A tryptophan, set on a strand among tyrosines, a histidine and several basic side chains, marks this site on CoA pyrophosphatase from Rhodospirillales. The binder is a helical miniprotein of 79 residues. All structures and outcomes here are computed from modelled interfaces, and none is measured.

Target sequence: MRDLLKEIFKKQKFNFTEGMGPKSWPISSSRSSKKNLRAAAVLVPILDHNDGMQILLTERTETMSKHPGQIAFPGGAKESIDITPEETALRETKEEIGLPPSKVRVLGRMNSRDTATGYCVMPIVGLITPPVSLKLAPTEVAKVFEIPLTFIMDPKSYALETRQKCGKSHEYYVMPYNEHYIWGLTARILVELGKMLRDA

Starting binder: SRMTLFEFLPEIRITIFILLEHDPADFTAAQIEEGRQLYAEYRANGERLVAEGKLSRAGADYLLDQHAEALQEIERANQ

The predicted pose of the binder on its target:
Amino acid sequence: MRDLLKEIFKKQKFNFTEGMGPKSWPISSSRSSKKNLRAAAVLVPILDHNDGMQILLTERTETMSKHPGQIAFPGGAKESIDITPEETALRETKEEIGLPPSKVRVLGRMNSRDTATGYCVMPIVGLITPPVSLKLAPTEVAKVFEIPLTFIMDPKSYALETRQKCGKSHEYYVMPYNEHYIWGLTARILVELGKMLRDA
Amino acid sequence: SRMTLFEFLPEIRITIFILLEHDPADFTAAQIEEGRQLYAEYRANGERLVAEGKLSRAGADYLLDQHAEALQEIERANQ
């Protein structure tokens, strides 16, 4: 599995210097410049446990509620001090769950995704060797949980749902795991990673 | 109708995505009116969920403002 992950991102020809250099972000297309999308990055944290690889996910805190919040990767919006998407993803992950950047081996980037809410999100895949000590920021993250890498590789783990509103339709992935309802962008990133692993 | 938090969050977010992903000029008057009716429904649910302590004021305001802004853009494109 570890060698497969490294090979996948090598085959995608990670060009952090040429196409996506340290100072460049994925939304530099002039045809899309009419949209003022805010740059953001998330970490896709893969824990290399002895008994199988797991993906770490967060459940967002709702300060006035005990109900489960949105399931998301750790991450956030670009700040002025961030030169690269990797810096954004790692800074936000440290802030939200206390994972030091030094514990993360960056493997590569997945394709960026524009959100309807005005963000362009760059997923950063990182490999982490347990054990790690986490310190959750309780104003941001209620809890963390792990899902098996083999779970996202199974096409039966998710479905494509469709909703129609205002005479239009929207398709989105859902990926239920135990009590966790994973959907939207988070589910889409997991589904795409699962496809990359199956097709390798 | 009355929604739980678990129902409300996907419903309002999916509606916002639909309003933002399509060309604003491609909505009919009837479709725009549906968007206004959904906004009224989600506003009522969001206010109630805040009052029940199940949803933060900041979270409700953020989602409702995104919905209203998406509708305003569509309304401008169809003037």
């Amino acid at each position: 599995m570890r060698d497969l992950l490294k090979e996948i991102f090598k085959k995608q020809k990670f060009n952090f210097t040429e196409g996506m250099g340290p100072k460049s972000w994925p939304i530099s297309s002039s045809r899309s410049s009419k949209k003022n999308l805010r740059a953001a990055a998330v970490l896709v944290p893969i824990l290399d446990h002895n008994d199988g690889m797991q993906i770490l996910l967060t459940e967002r805190t709702e300060t006035m509620s005990k109900h489960p919040g949105q399931i998301a990767f750790p991450g956030g919006a670009k700040e002025s001090i961030d030169i690269t998407p990797e810096e954004t993803a790692l800074r936000e992950t440290k802030e939200e769950i206390g994972l030091p950047p030094s514990k993360v081996r960056v493997l590569g980037r997945m394709n960026s995704r524009d959100t309807a809410t005005g963000y362009c999100v760059m997923p950063i895949v990182g490999l982490i060797t347990p054990p790690v000590s986490l310190k959750l920021a309780p104003t941001e993250v209620a809890k963390v949980f792990e899902i098996p890498l083999t779970f996202i590789m199974d096409p039966k783990s998710y479905a494509l749902e469709t909703r129609q509103k205002c005479g239009k339709s929207h398709e989105y992935y859902v990926m239920p795991y135990n009590e966790h309802y994973i959907w939207g962008l988070t589910a889409r990133i997991l589904v795409e990673l699962g496809k990359m692993l199956r097709d390798a | 109708s009355r929604m739980t938090l678990f129902e409300f969050l996907p419903e309002i977010r999916i509606t916002i995505f639909i309003l933002l992903e399509h060309d604003p000029a491609d909505f009919t008057a009837a479709q725009i009116e549906e968007g206004r009716q959904l906004y009224a429904e989600y506003r009522a649910n969001g206010e109630r969920l805040v009052a029940e302590g199940k949803l933060s004021r900041a979270g409700a305001d953020y989602l409702l403002d995104q919905h209203a802004e998406a509708l305003q853009e569509i309304e401008r494109a169809n003037q």

The binder lays its first helix across the target's Trp183, Tyr172 and His170, while the following loop and second helix meet the target's Lys165 to Lys168. Each trial alters the baseline, the best design so far. Substituted residues are always the binder's, and the residues they touch are the target's.

The first trial changes arginine 13 to lysine and leucine 20 to valine. Arg13 rests on Trp183, and Leu20 grazes Ala116. The variant is predicted to keep its affinity, so the baseline stands. Lys13 stays on Trp183 and hydrogen bonds to His67 and Gln70, while Val20 brushes Lys35. Either long, basic side chain seems to suit position 13.

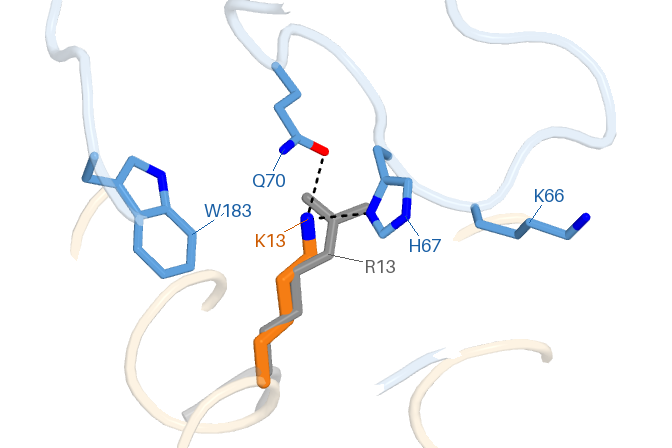
Arginine 13 to lysine, with the old side chain gray, the new one orange, and the target's Lys66, His67, Gln70 and Trp183 blue. Dashes in these pictures mark polar contacts in a single prediction; only those that persist from model to model count as bonds in the text.

Trial 2 combines leucine 19 to valine with leucine 20 to valine. Leu19 lies against Cys166, and Leu20 is at the edge of Ala116. The complex is predicted to be far looser than with the baseline, and no reliable pose emerges. Since Val20 was tolerated before, suspicion falls on Val19, although two adjacent beta-branched residues may also strain the helix.

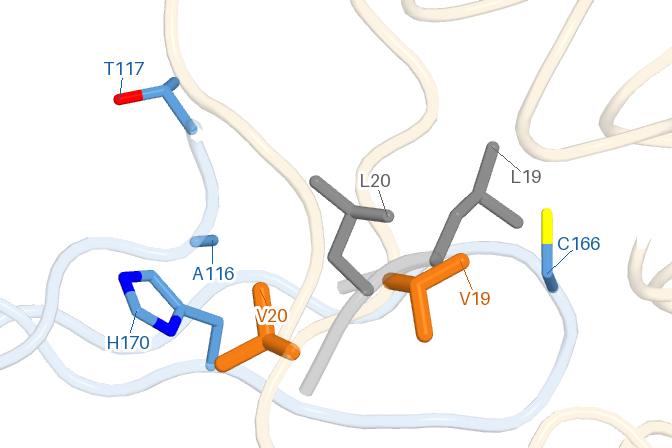
Leucines 19 and 20 to valine, overlaid on the baseline pose near the target's Ala116, Thr117, Cys166 and His170.

Trial 3 makes isoleucine 14 to lysine, aspartate 26 to glutamate and glutamate 34 to proline. Ile14 nestles among Arg163, His170, Tyr172 and Trp183, Asp26 makes a backbone hydrogen bond with Lys168, and Glu34 bonds to the backbone of Cys166. The target is expected to find this a much looser partner, and the model cannot place it with confidence. A charge in an aromatic pocket and a proline within a helix are both plausible causes.

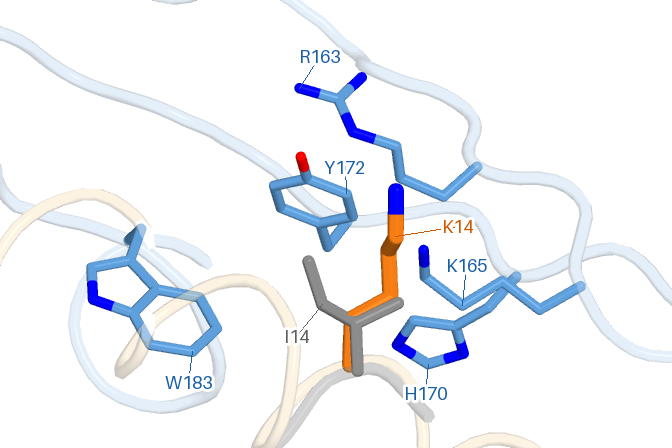
Isoleucine 14 to lysine, overlaid on the baseline pose among the target's Arg163, His170, Tyr172 and Trp183.

Trial 4 tries phenylalanine 17 to tyrosine and leucine 20 to arginine. Phe17 covers Ala116, Thr117 and His170, beside Leu20's light touch on Ala116. For predicted binding the pair is neutral, and it is not kept. Tyr17 retains Ala116 and His170, and Arg20 only skims Ala116, so this edge appears to have room for polar groups.

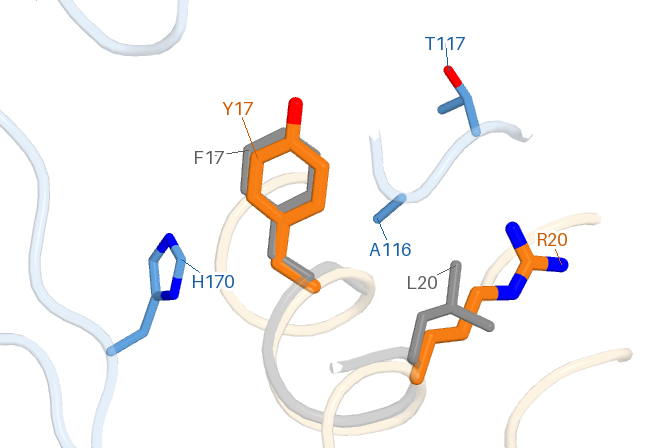
Phenylalanine 17 to tyrosine and leucine 20 to arginine, beside the target's Ala116, Thr117 and His170.

Trial 5 changes glutamine 31 to aspartate and glycine 35 to alanine in the second helix. Gln31 contacts Cys166 and Gly167, while Gly35 hardly reaches Cys166. The variant gains predicted affinity and becomes the baseline. Asp31 stays against Cys166 and forms a salt bridge with Lys168, and the binder's Ile14 and Tyr42 pick up Lys165. The acid suits this basic stretch, though Ala35, still scarcely in contact, may contribute by steadying the helix.

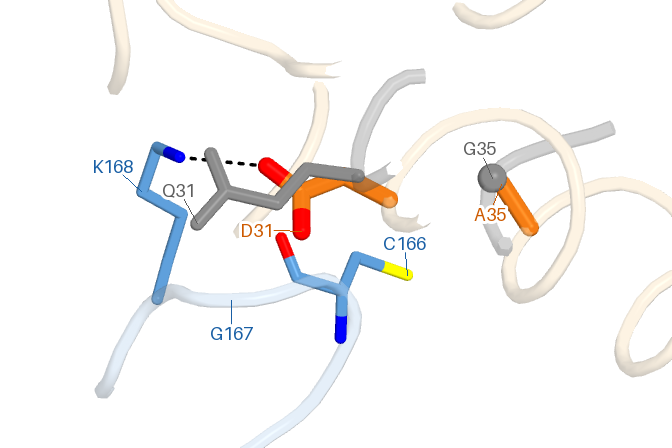
Glutamine 31 to aspartate and glycine 35 to alanine, with the target's Cys166, Gly167 and Lys168.

Trial 6 pairs isoleucine 14 to methionine with phenylalanine 27 to valine. Ile14 occupies its pocket by Tyr172 and Trp183, and Phe27 leans on Cys166 and Lys168. The modelled complex is far looser than with the baseline and has no dependable pose. Both replacements are hydrophobic, which suggests that shape matters at one or both positions.

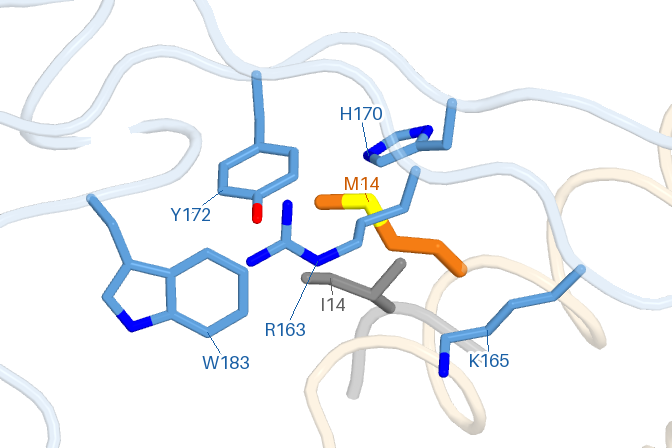
Isoleucine 14 to methionine, overlaid on the baseline pose among the target's Arg163, His170, Tyr172 and Trp183.

Trial 7 brings glutamate 21 to isoleucine and leucine 38 to tryptophan. Glu21 hydrogen bonds to His170, and Leu38 now just grazes Cys166. The target is predicted to find this a looser partner. Ile21 turns to Ala116 and Trp38 meets Lys165, while the binder's Ile14, Phe17 and Leu20 lose Lys165, Thr117 and Ala116, respectively. The added hydrophobic bulk may disturb the seating of the first helix.

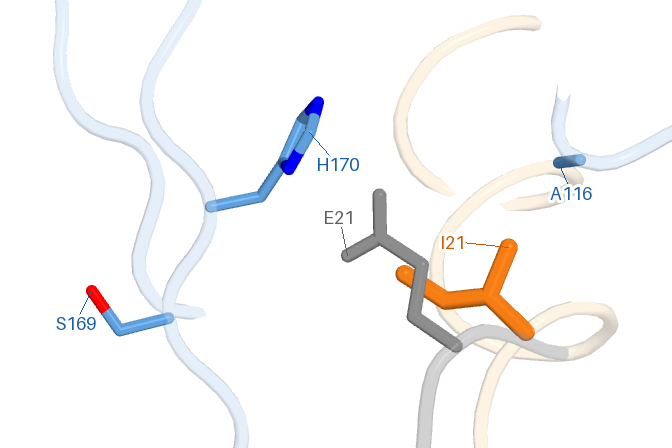
Glutamate 21 to isoleucine, near the target's Ala116, Ser169 and His170.

Trial 8 makes proline 24 to alanine, phenylalanine 27 to tryptophan and glycine 59 to methionine. Pro24 has no lasting contact, Phe27 sits on Cys166 and Lys168, and Gly59 lies just within reach of Ser65 and Pro68. For predicted binding the set is strongly detrimental, leaving no trustworthy pose. Position 27 may accept neither a smaller nor a larger residue, but a loosened loop or crowding by Met59 could equally be responsible.

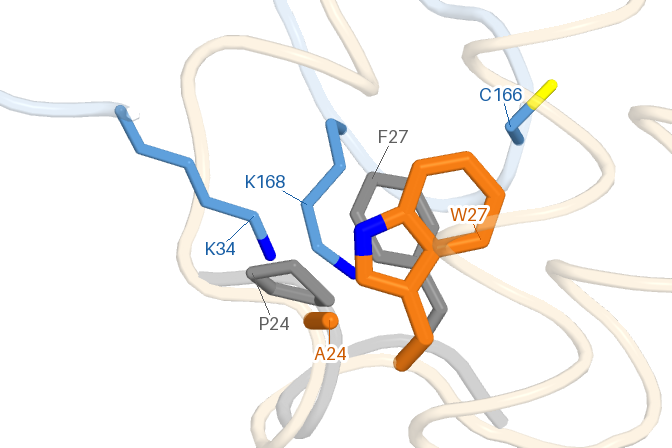
Phenylalanine 27 to tryptophan and proline 24 to alanine, overlaid on the baseline pose by the target's Lys34, Cys166 and Lys168.

Trial 9 changes isoleucine 14 to valine and alanine 35 to valine. Ile14 spans Arg163, Lys165, His170, Tyr172 and Trp183, and Ala35 skims Cys166. The variant loses predicted affinity. Val14 no longer reaches Lys165 or His170, while Val35 presses on Cys166, and new hydrogen bonds from the binder's Glu11 and Thr15 to Lys165 do not compensate. An underfilled pocket or crowding at position 35 could explain it.

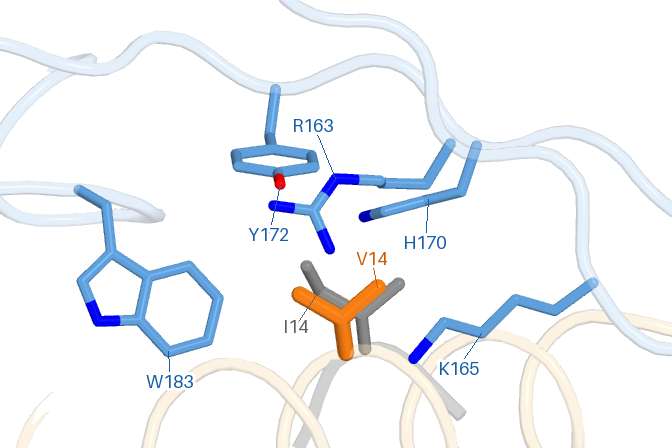
Isoleucine 14 to valine, among the target's Arg163, Lys165, His170, Tyr172 and Trp183.

Trial 10 combines glutamate 11 to glutamine with leucine 63 to methionine. Glu11 forms salt bridges with Arg163 and Lys165, whereas Leu63 makes no steady contact. The complex is computed to be much looser than with the baseline. The pose shifts, Gln11 is left with a hydrogen bond to Lys165, and Met63 meets Pro68. Losing the charge beside this basic pair is the likelier cause, though it is not tested alone.

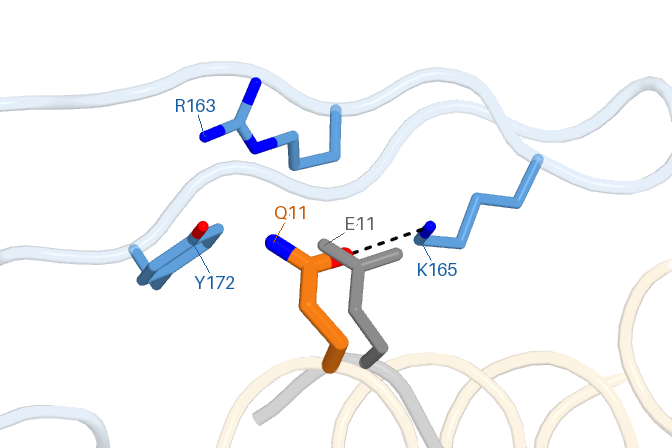
Glutamate 11 to glutamine, beside the target's Arg163, Lys165 and Tyr172.

Trial 11 makes threonine 15 to aspartate and phenylalanine 17 to isoleucine. Thr15 brushes Lys165, and Phe17 touches Ala116, Thr117, His170 and Trp183. The target is expected to find this a tighter partner, and both substitutions are carried forward. Asp15 pairs with Arg163, and Ile17 keeps all its predecessor's partners but Thr117. The binder's Arg13 gains Pro68 and Gln70, while its Glu11, Ile14 and Tyr42 let go of Lys165. The helix seems to reseat, through the new charge, the smaller side chain or both.

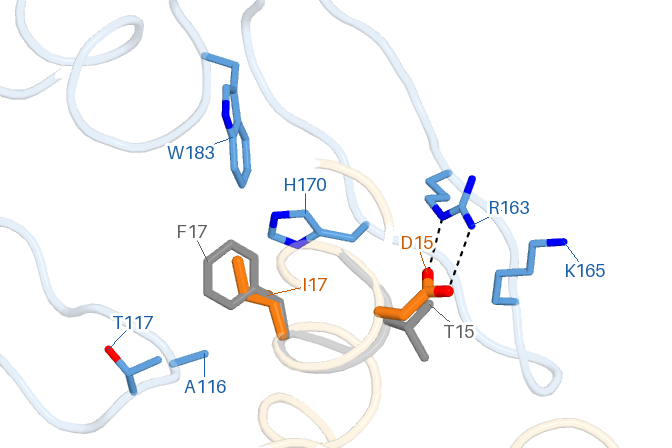
Phenylalanine 17 to isoleucine and threonine 15 to aspartate, with the target's Ala116, Arg163, His170 and Trp183.

Trial 12 introduces proline 10 to phenylalanine, glutamate 21 to aspartate and histidine 67 to phenylalanine. Pro10 rests on Tyr181 and Trp183, Glu21 bonds to His170, and the binder's His67 has no regular partner. For predicted binding the set is beneficial, and it becomes the baseline. Phe10 adds Tyr172 to the proline's contacts, Asp21 trades His170 for Ala116, and Phe67 stays clear of the target. The binder's Ile14 also regains His170. Fuller aromatic packing at position 10 is the most plausible, if unproven, source of the gain.

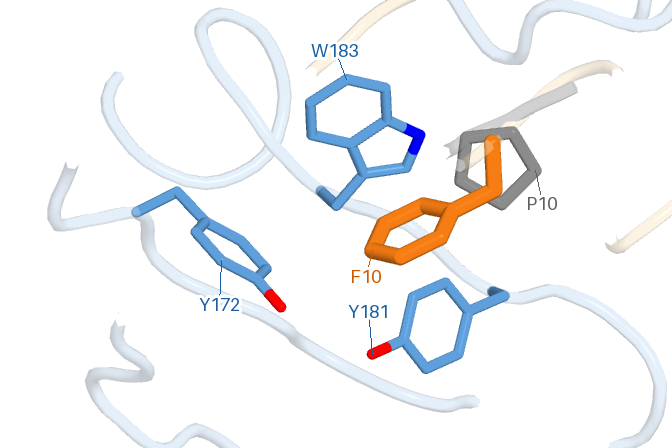
Proline 10 to phenylalanine, against the target's Tyr172, Tyr181 and Trp183.

Trial 13 takes aspartate 15 to threonine and glycine 59 to alanine. Asp15 is paired with Arg163, and Gly59 grazes Ser65 and Pro68. The variant is predicted to keep its affinity, and the baseline stands. Thr15 lies on Lys165, Ala59 meets Pro68, and the binder's Glu11 recovers its salt bridge to Lys165. Asp15 therefore looks dispensable, perhaps because these contacts make up for it.

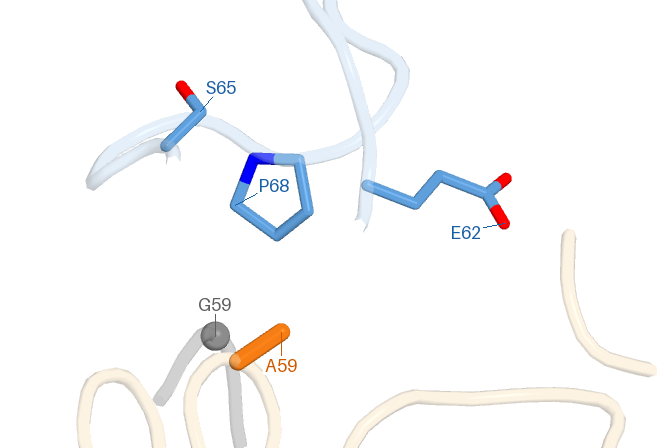
Glycine 59 to alanine, near the target's Glu62, Ser65 and Pro68.

Trial 14 makes aspartate 15 to glutamine, leucine 20 to aspartate and histidine 22 to tyrosine. Asp15 bridges to Arg163, Leu20 now lies on Ala116 and Thr117, and His22 touches Lys168. The predicted complex is far looser than with the baseline. Gln15 moves to Lys165, Asp20 pairs with Lys34, and Tyr22 adds a bond to the Ser169 backbone, but the binder's Arg13 loses its packing against Pro68 and its Ile17 leaves Trp183. The new polar contacts may draw the helix off its hydrophobic seat.

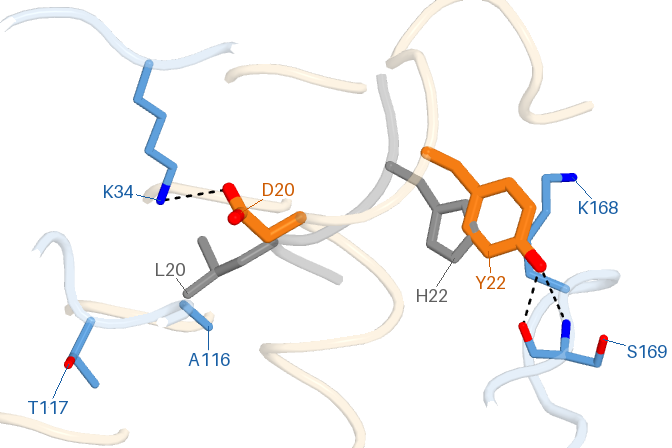
Histidine 22 to tyrosine and leucine 20 to aspartate, with the target's Lys34, Ala116, Lys168 and Ser169.

Trial 15 pairs leucine 9 to isoleucine with alanine 35 to tyrosine. Leu9 lies against Pro68, and Ala35 is at the fringe of Cys166. The target is predicted to find this a much looser partner. Ile9 hardly reaches Pro68, the binder's Arg13 loses its hold there, and Tyr35 pushes against Lys165 and Cys166. As with valine, bulk at position 35 may be at fault, as may the weakened grip on Pro68.

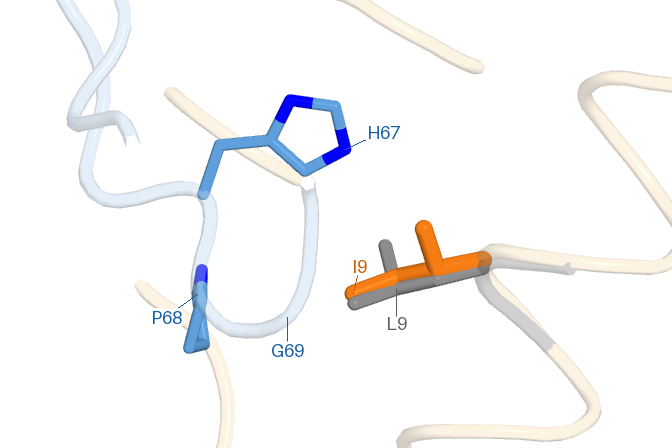
Leucine 9 to isoleucine, beside the target's His67, Pro68 and Gly69.

Trial 16 changes glutamate 11 to aspartate and isoleucine 18 to leucine. Glu11 forms a salt bridge with Arg163, and Ile18 lies among Arg163, Lys165, Lys168 and His170. For predicted binding the pair is neutral, and it is not adopted. Asp11 preserves the salt bridge, and Leu18 keeps those neighbours and adds Ser169. Set against the earlier glutamine, this suggests that charge matters more than length at position 11.

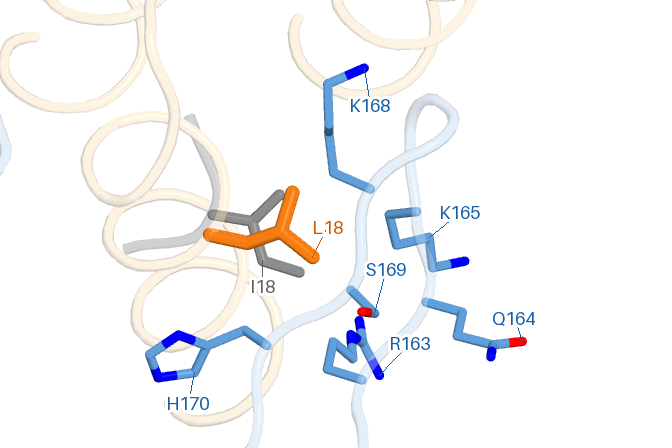
Isoleucine 18 to leucine, among the target's Arg163, Lys165, Lys168, Ser169 and His170.

Trial 17 makes leucine 19 to methionine and leucine 55 to arginine. Leu19 contacts Cys166, and Leu55 contacts Pro68. The variant loses predicted affinity. Arg55 still reaches Pro68, but Met19 has no stable partner. Together with the valine result, this hints that leucine's shape suits Cys166, although the new charge at position 55 could also be costly.

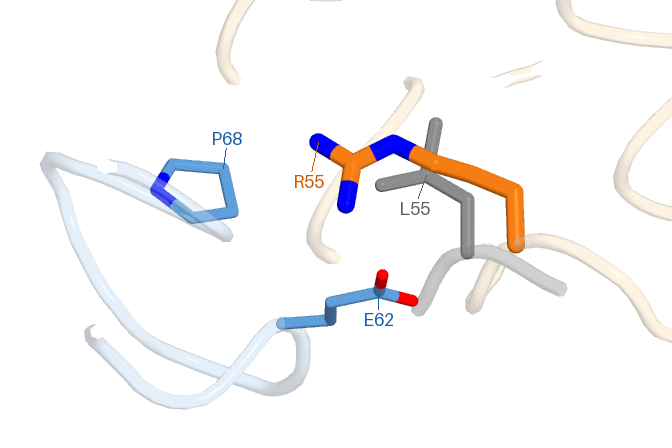
Leucine 55 to arginine, near the target's Glu62 and Pro68.

The best design is the one from trial 12, carrying Phe10, Asp15, Ile17, Asp21, Asp31, Ala35 and Phe67. It is predicted to bind far better than the starting binder, with a confidently modelled interface.

Final binder: SRMTLFEFLFEIRIDIIILLDHDPADFTAADIEEARQLYAEYRANGERLVAEGKLSRAGADYLLDQFAEALQEIERANQ

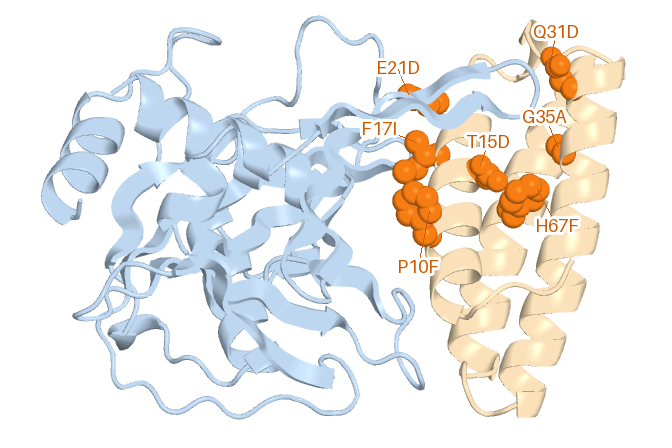
The final complex, with the target pale blue, the binder pale orange and the side chains that differ from the start as orange spheres.

The predictions favor a first helix that covers the target's Trp183 and its neighbours Tyr172, Tyr181 and His170. On the binder, that means an aromatic ring at 10, isoleucine at 14, a hydrophobic residue at 17 and isoleucine or leucine at 18. Leu9 and a long basic residue at 13 extend the interface to the loop around the target's Pro68. The target's Arg163, Lys165 and Lys168 favor acids at binder positions 11 and 31, with one at 15 apparently optional. Around the target's Cys166, the preferred arrangement is Leu19, Phe27 and Glu34, with a small residue at 35.

Since substitutions always came in groups, the cautions are inferences. The predictions argue against replacing the binder's Ile14, Leu19 or Phe27, neutralizing position 11, adding bulk at 35 or 38, putting proline into the second helix, and gaining peripheral polar contacts at the expense of packing on the target's Trp183 and Pro68.